Engineer: What is the target, and where does the binder sit?

Analyst: The target is a histidine-containing protein, and an antibody Fv is modelled against its helices and an adjoining loop.

Target sequence: MKCKVKLNTINDAGLFVAKCGEYKDVDIDYVYSRYTIDAKSIMGILSTSLDKECVVNFLSDDEKLCNQFKEDIRLWIVEE

Engineer: Here is the starting Fv, with each chain numbered sequentially: VH: EVTLKESGPALVKPTQTLTLTCTFSGFSMTELLVQVGWIRQPPGKALEWLANIWYNDEIYYNPSLKNRLTISKDTSKNQVVLTMTNMDPVDTATYYCARLLYGYFAVWGQGTMVTVSS VL: DIQMTQSPSSLSASVGDRVTITCLASEDIRLYLAWYQQKPGKAPKLLIYAADDLQSGVPSRFSGSGSGTDYTLTISSLQPEDFATYYCQQMYGDPYTFGGGTKVEIK

Here is the predicted structure of the unmutated complex.
């Protein structure tokens, strides 16, 4: 499952990484430009320019988990 | 267990400088993304944010009070210090320190009442 | 500054009632909102963060909702220990600002 997100602040990055960390059995990718970053890595996320639209890949086919994840990160979802 | 406790004078005269110390336990200012902040509440009135200091020494002040506030930390002592200059009777309030988690004031001290009068 | 307007300023309700407190922001705060409970003579206690996330140790009768400029704290079944003043707070803009508070009285 893919969605666009925008993390505007360091607090956003911290909370986003914490929510991603709750999904211990799912790999989550944070795609910034040509780079793929572990969404569970706060240092990885902070190495990017915040305040940019990025793609999040939630690597699960479980529709229930995907819907739960979307709700967890809804603060940062960019609608297109 | 995270706890915070405010200390400082209960009575300050107009024009004097107030110095408040927040002493905390159960966490360290070396922990990634940790913040400690100060909030005040005049008797019977709403809460007002004053200042935050981050684990990495980034500091944020309420713009309306910026010229009167200084915040600092001593990581080895688990202390954060707030200084407020040119005190006035309108600054009479209970002053709280709090640990922030992701920008939210998650754990508060019990507060210390500061009265400003001649 | 982003102004936070709470309503009502006070209310009286019976034990078991559903209580709703509203917070209106002067501009879109994008779910960057928290709710605090303060009992007389005590420090505030965080109830809800990120508009609808329940803080650890907070009873499930408390819930948050809303989006944009309009946010709501709901107590589904008011208990005697819920007598307190409730504050909303936004952390979208600088400075962080609090609502004026809602005093809940049990009758």
């Amino acid at each position: 499952m893919k969605c666009k997100v925008k993390l505007n602040t360091i607090n956003d990055a911290g909370l986003f990484v914490a929510k991603c960390g709750e999904y211990k059995d799912v790999d989550i990718d944070y795609v910034y430009s040509r780079y793929t970053i572990d969404a569970k890595s706060i240092m990885g996320i902070l190495s990017t320019s915040l305040d940019k639209e990025c793609v999040v890949n939630f690597l699960s086919d479980d529709e229930k988990l995907c819907n739960q994840f979307k709700e967890d990160i809804r603060l940062w979802i960019v609608e297109e | 267990e995270v706890t915070l406790k405010e200390s400082g004078p209960a009575l300050v005269k107009p024009t004097q400088t107030l110095t408040l110390t927040c002493t905390f336990s159960g966490f360290s200012m070396t922990e990634l993304l940790v913040q400690v902040g100060w909030i005040r509440q005049p008797p019977g009135k709403a809460l007002e944010w004053l200042a935050n200091i981050w684990y990495n020494d980034e500091i944020y002040y309420n713009p309306s009070l910026k010229n009167r506030l200084t915040i600092s930390k001593d990581t080895s002592k688990n202390q954060v210090v707030l200084t407020m200059t040119n005190m006035d009777p309108v600054d009479t309030a209970t002053y709280y320190c709090a640990r922030l988690l992701y920008g939210y004031f998650a754990v508060w001290g019990q507060g210390t009442m500061v009265t400003v009068s001649s | 500054d982003i102004q936070m307007t709470q309503s009502p300023s006070s209310l009286s309700a019976s034990v078991g009632d559903r209580v709703t407190i509203t917070c209106l922001a002067s501009e879109d705060i994008r779910l960057y909102l928290a709710w605090y409970q303060q009992k007389p003579g005590k420090a505030p206690k965080l109830l809800i963060y990120a508009a609808d996330d329940l803080q650890s140790g907070v009873p499930s009768r408390f819930s948050g909702s809303g989006s944009g400029t309009d946010y709501t704290l709901t107590i589904s079944s008011l208990q005697p220990e819920d007598f307190a003043t409730y504050y909303c707070q936004q952390m979208y803009g600088d400075p962080y600002t609090f609502g004026g508070g809602t005093k809940v009285e049990i009758k």

Analyst: Every structure and effect here comes from computational prediction, not measurement.

Engineer: What does the first round, heavy L32I/I59K with light I29V, do?

Analyst: Predicted binding is about unchanged. In CDR-H1, Ile32 keeps leucine's contact with target Met43 and adds Leu46. The other two positions make no steady target contact before or after.

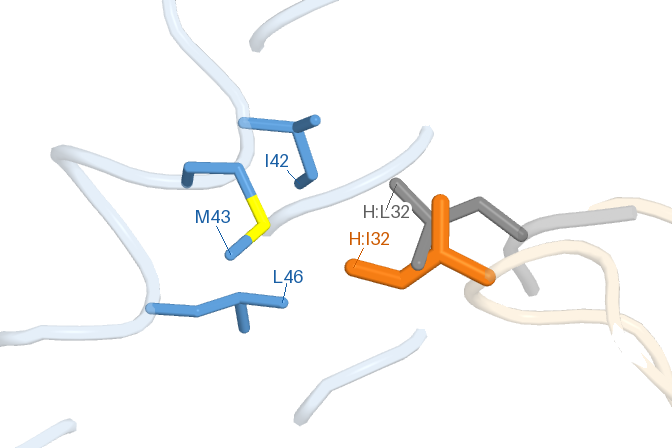
Heavy L32I near target Ile42, Met43 and Leu46, with the old side chain gray, the new orange and target residues blue. Dashes in these pictures mark polar contacts in a single prediction; only those that persist from model to model count as bonds in the text.

Engineer: And heavy L33M with light R30Y?

Analyst: They are predicted to diminish binding sharply. Originally, heavy Leu33 rests against target Ile42 and light Arg30 hydrogen-bonds to the target's Leu75 backbone. The variant cannot be placed reliably, and neither substitution can be singled out.

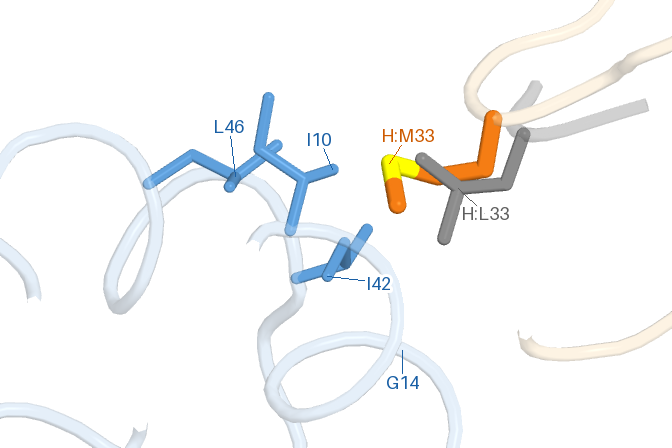
Heavy L33M near target Ile10 and Ile42.

Engineer: What about heavy Y102L with light D53Q?

Analyst: Predicted binding diminishes greatly, leaving no dependable pose. In CDR-H3, Tyr102 lies across target Gly14, Leu15 and Ala18, while Asp53 in CDR-L2 forms a salt bridge with target Lys19. Losing either the broad ring or the charge could matter.

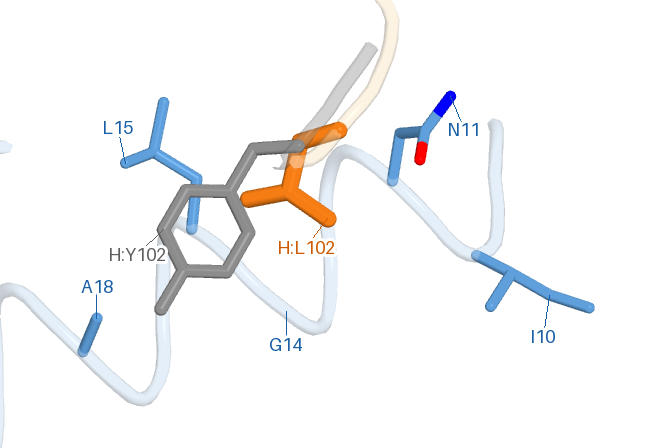
Heavy Y102L, overlaid on the earlier pose, near target Gly14, Leu15 and Ala18.

Engineer: Light Y32F alone?

Analyst: It is predicted to diminish binding severely. Tyr32 in CDR-L1 hydrogen-bonds to target Asp12 and contacts Leu75. The variant's placement is uncertain, but phenylalanine lacks only the hydroxyl, suggesting that Asp12 needs a polar partner.

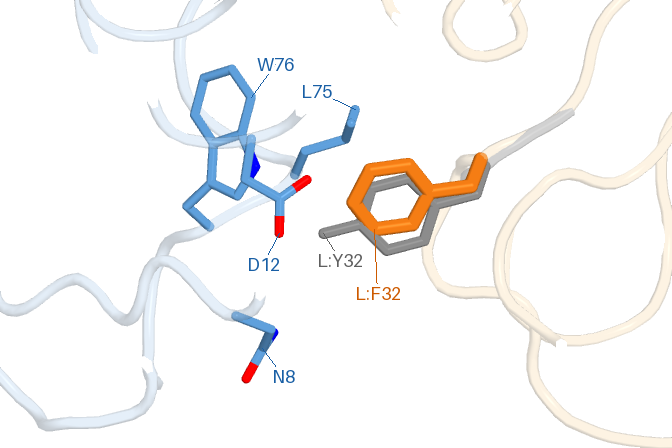
Light Y32F, overlaid on the earlier pose, near target Asp12 and Leu75.

Engineer: How do heavy G103H and light D52W fare?

Analyst: Expected binding diminishes steeply, with no settled pose. Heavy Gly103 normally bonds through its backbone to target Asn11, where a side chain may not fit. Light Asp52 sits near the like-charged target Glu71 but pairs with Arg74, a salt bridge tryptophan cannot make.

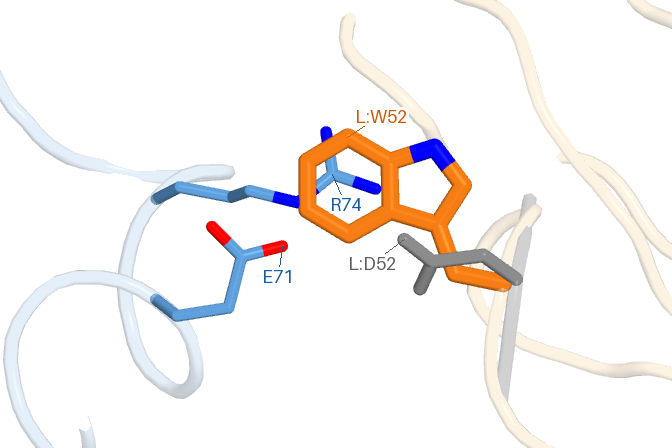
Light D52W, overlaid on the earlier pose, near target Glu71 and Arg74.

Engineer: What about heavy W54M?

Analyst: This is predicted to boost binding and becomes the best design so far. In CDR-H2, tryptophan touches target Ile10 and Asn11, whereas methionine touches only Ile10. A slimmer hydrophobic side chain may fit more comfortably, though the contacts alone don't explain the gain.

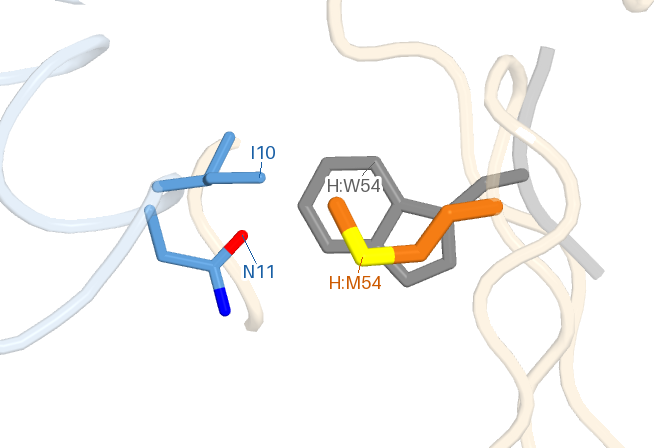
Heavy W54M near target Ile10 and Asn11.

Engineer: On that background, heavy L32Y/L33P with light R30Y?

Analyst: Together they diminish predicted binding greatly, and the pose is unresolved. The heavy leucines cover target Ile10, Ile42 and Met43, while light Arg30 only grazes target Leu75. Proline might distort CDR-H1, but its effect is not isolated.

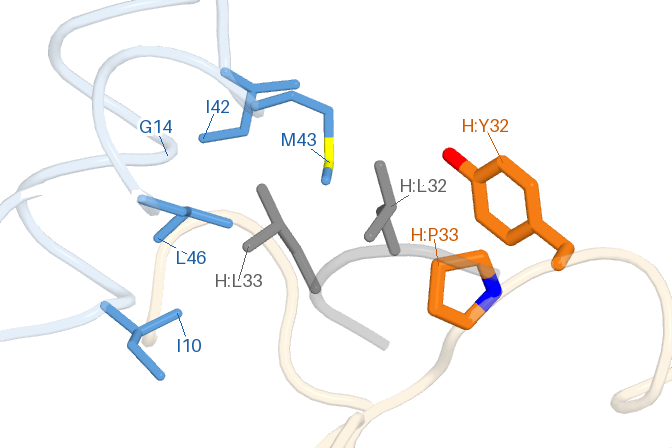
Heavy L32Y/L33P, overlaid on the earlier pose, near target Ile10, Ile42 and Met43.

Engineer: And heavy L32W/L33Y?

Analyst: Binding is predicted to diminish sharply. Aromatic rings replace the same leucines, and no trustworthy pose emerges. One or both may be too bulky for the hydrophobic patch around target Ile42.

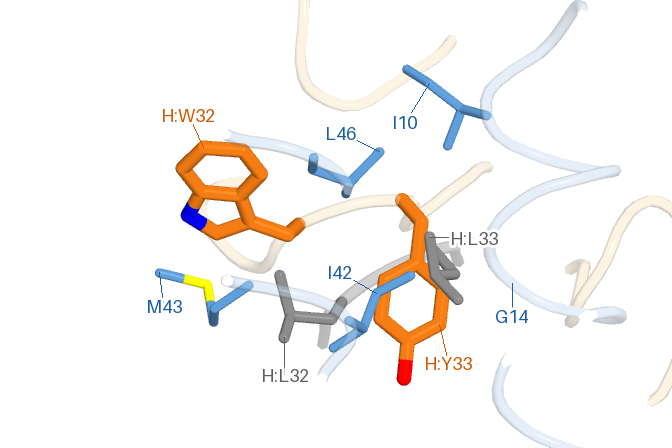
Heavy L32W/L33Y near target Ile10, Ile42 and Met43.

Engineer: What happens with heavy L32D/N56D and light Y32R?

Analyst: This round is predicted to diminish binding. Heavy Asp32 loses target Ile42 and only brushes Met43, plausibly because charge suits that patch poorly. Heavy position 56 loses a faint contact with target Ile10. Light Arg32 forms a salt bridge with target Asp12 and bonds to Leu75's backbone, and light Met91 gains contact with target Asn11.

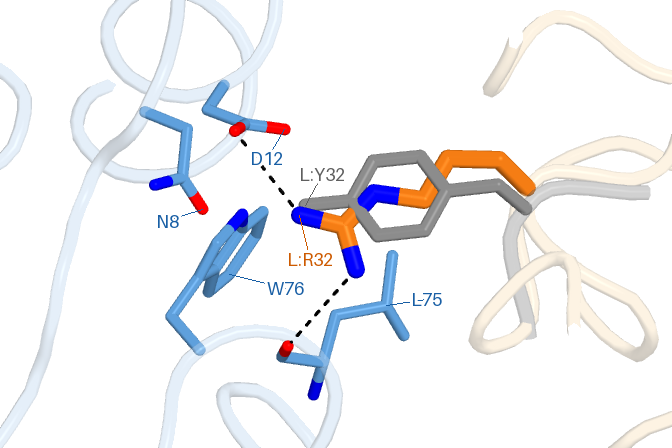
Light Y32R near target Asp12 and Leu75.

Engineer: Heavy G103V with light D53W?

Analyst: Predicted binding is greatly diminished, and the new contacts are uncertain. Valine may crowd the heavy-chain backbone bond to target Asn11, while tryptophan removes the charge that pairs with target Lys19.

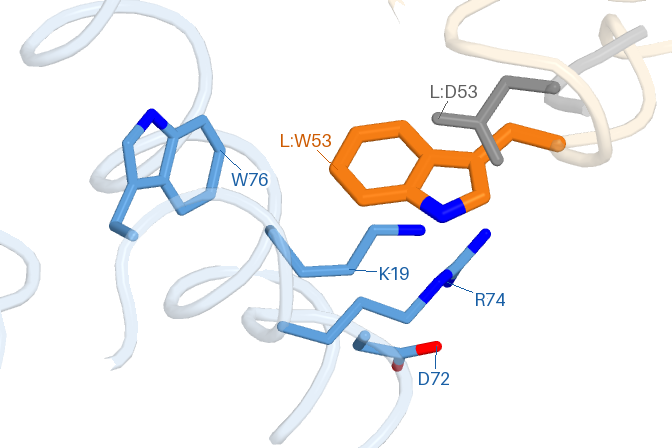
Light D53W near target Lys19 and Arg74.

Engineer: How about heavy L33W/Y102E/G103S?

Analyst: The trio is predicted to diminish binding severely, without a credible pose. It alters residues contacting target Ile10 and Ile42, the helix face from Gly14 to Ala18, and Asn11 all at once, so the cause is unclear.

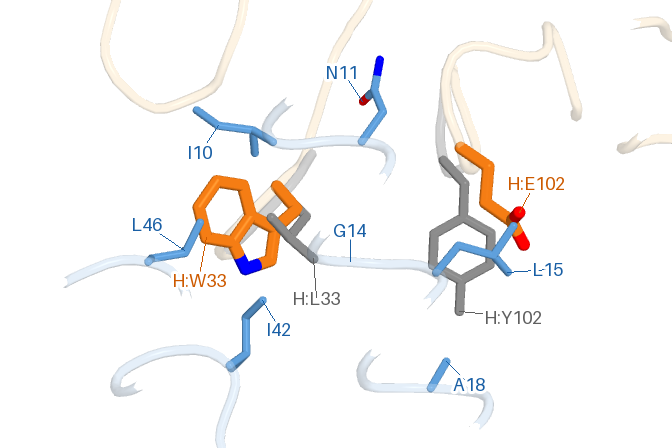
Heavy L33W/Y102E, overlaid on the earlier pose, near target Ile10, Leu15 and Ile42.

Engineer: And heavy Q35L with light M91Y?

Analyst: Modelled binding diminishes steeply, and placement is unreliable. Leucine cannot make heavy Gln35's hydrogen bond to target Asn11. Met91 in CDR-L3 just reaches that asparagine, and tyrosine might crowd it.

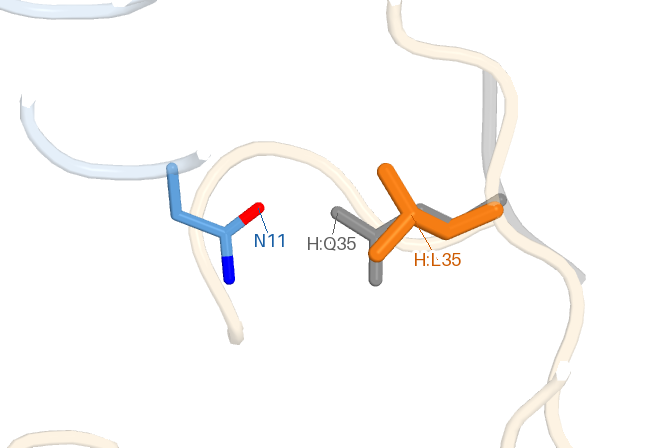
Heavy Q35L, overlaid on the earlier pose, near target Asn11.

Engineer: What does light Y32R do by itself?

Analyst: Predicted binding holds about level. Arginine trades tyrosine's hydrogen bond and packing for a salt bridge with target Asp12 and a bond to Leu75's backbone. This points to heavy L32D/N56D as the likelier source of the earlier loss. The best design so far still carries only heavy W54M.

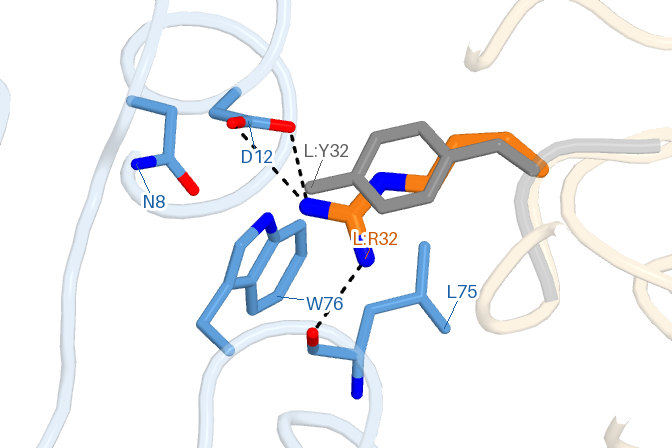
Light Y32R near target Asp12, Leu75 and Trp76.

Engineer: And light L31Y/Y32H?

Analyst: The pair is predicted to boost binding, and both carry forward. Tyr31 keeps leucine's contacts with target Arg74 and Leu75, while His32 preserves the bond to target Asp12 and contact with Leu75. Light Arg30 gains a bond to the target's Ile77 backbone, and light Met91 and Tyr96 engage target Asn11. The light chain may seat better, but neither substitution earns sole credit.

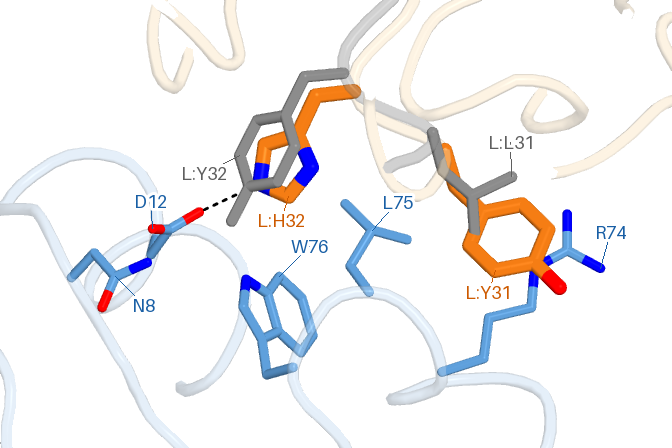
Light L31Y/Y32H near target Asp12, Arg74 and Leu75.

Engineer: What about light A50K?

Analyst: It is predicted to diminish binding greatly. Ala50 in CDR-L2 nestles against target Leu75, and the variant has no clear pose. Lysine is probably too long, and nearby target Lys19 may repel it.

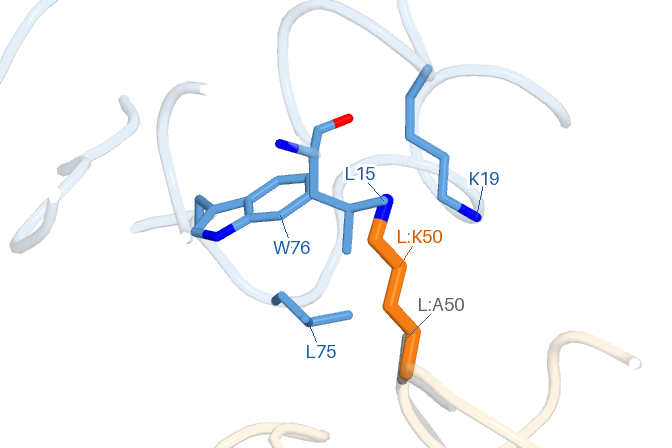
Light A50K, overlaid on the earlier pose, near target Lys19 and Leu75.

Engineer: Heavy M54L with light Y49I/D94Y?

Analyst: These boost predicted binding, and all three are kept. Heavy Leu54 retains contact with target Ile10, which heavy Leu33 now touches again. Light framework position 49 loses a glancing contact with target Leu15, and position 94 in CDR-L3 has no steady contact either way. Better packing around Ile10 is plausible but unproven.

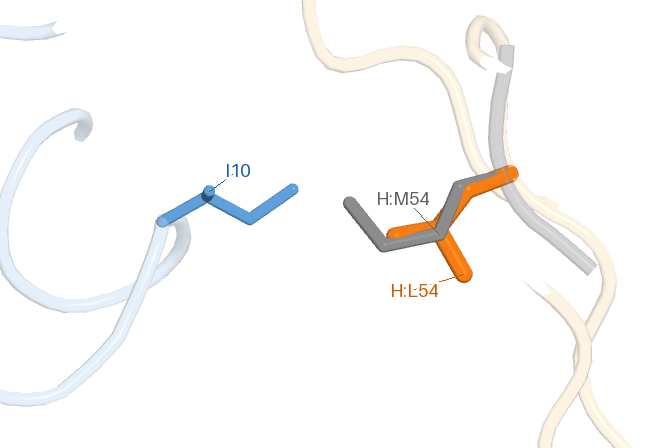
Heavy M54L near target Ile10.

Engineer: And heavy Y102N?

Analyst: Binding is predicted to diminish sharply. Asparagine still touches target Gly14 and Leu15, as tyrosine does, but heavy Leu32 loses target Ile42. The ring may cover the helix more fully and steady neighbouring contacts.

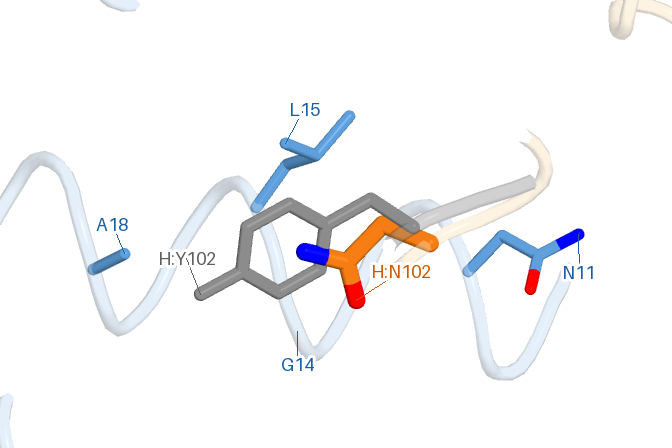
Heavy Y102N near target Gly14 and Leu15.

Engineer: Which design ranks highest overall?

Analyst: Heavy W54L with light L31Y/Y32H/Y49I/D94Y, which is predicted to bind far better than the start, with a confidently modelled interface: VH: EVTLKESGPALVKPTQTLTLTCTFSGFSMTELLVQVGWIRQPPGKALEWLANILYNDEIYYNPSLKNRLTISKDTSKNQVVLTMTNMDPVDTATYYCARLLYGYFAVWGQGTMVTVSS VL: DIQMTQSPSSLSASVGDRVTITCLASEDIRYHLAWYQQKPGKAPKLLIIAADDLQSGVPSRFSGSGSGTDYTLTISSLQPEDFATYYCQQMYGYPYTFGGGTKVEIK

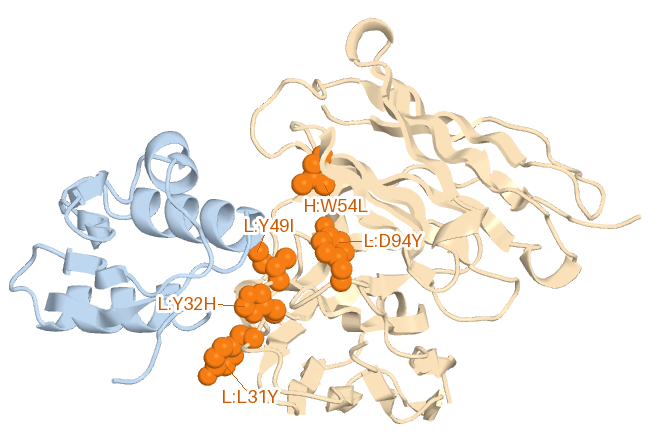
The final complex, with the target pale blue, the binder pale orange and side chains differing from the start as orange spheres.

Engineer: So what does this target want from a binder?

Analyst: The predictions favor medium-sized aliphatic side chains at heavy 32, 33 and 54 against target Ile10, Ile42 and Met43, and tyrosine at heavy 102 over target Gly14 and Leu15. They favor a hydrogen-bond donor at light 32 for target Asp12, best seen as histidine alongside light Tyr31, and a small residue at light 50 against target Leu75.

Less certainly, because these change only in combinations, they favor keeping heavy Gln35 and Gly103 for target Asn11, light Arg30 for the target loop's backbone, and light Asp52 and Asp53 for target Arg74 and Lys19. They argue against bulky rings or charge on the CDR-H1 hydrophobic patch, shrinking heavy Tyr102, lysine at light 50, and leaving target Asp12 without a polar partner.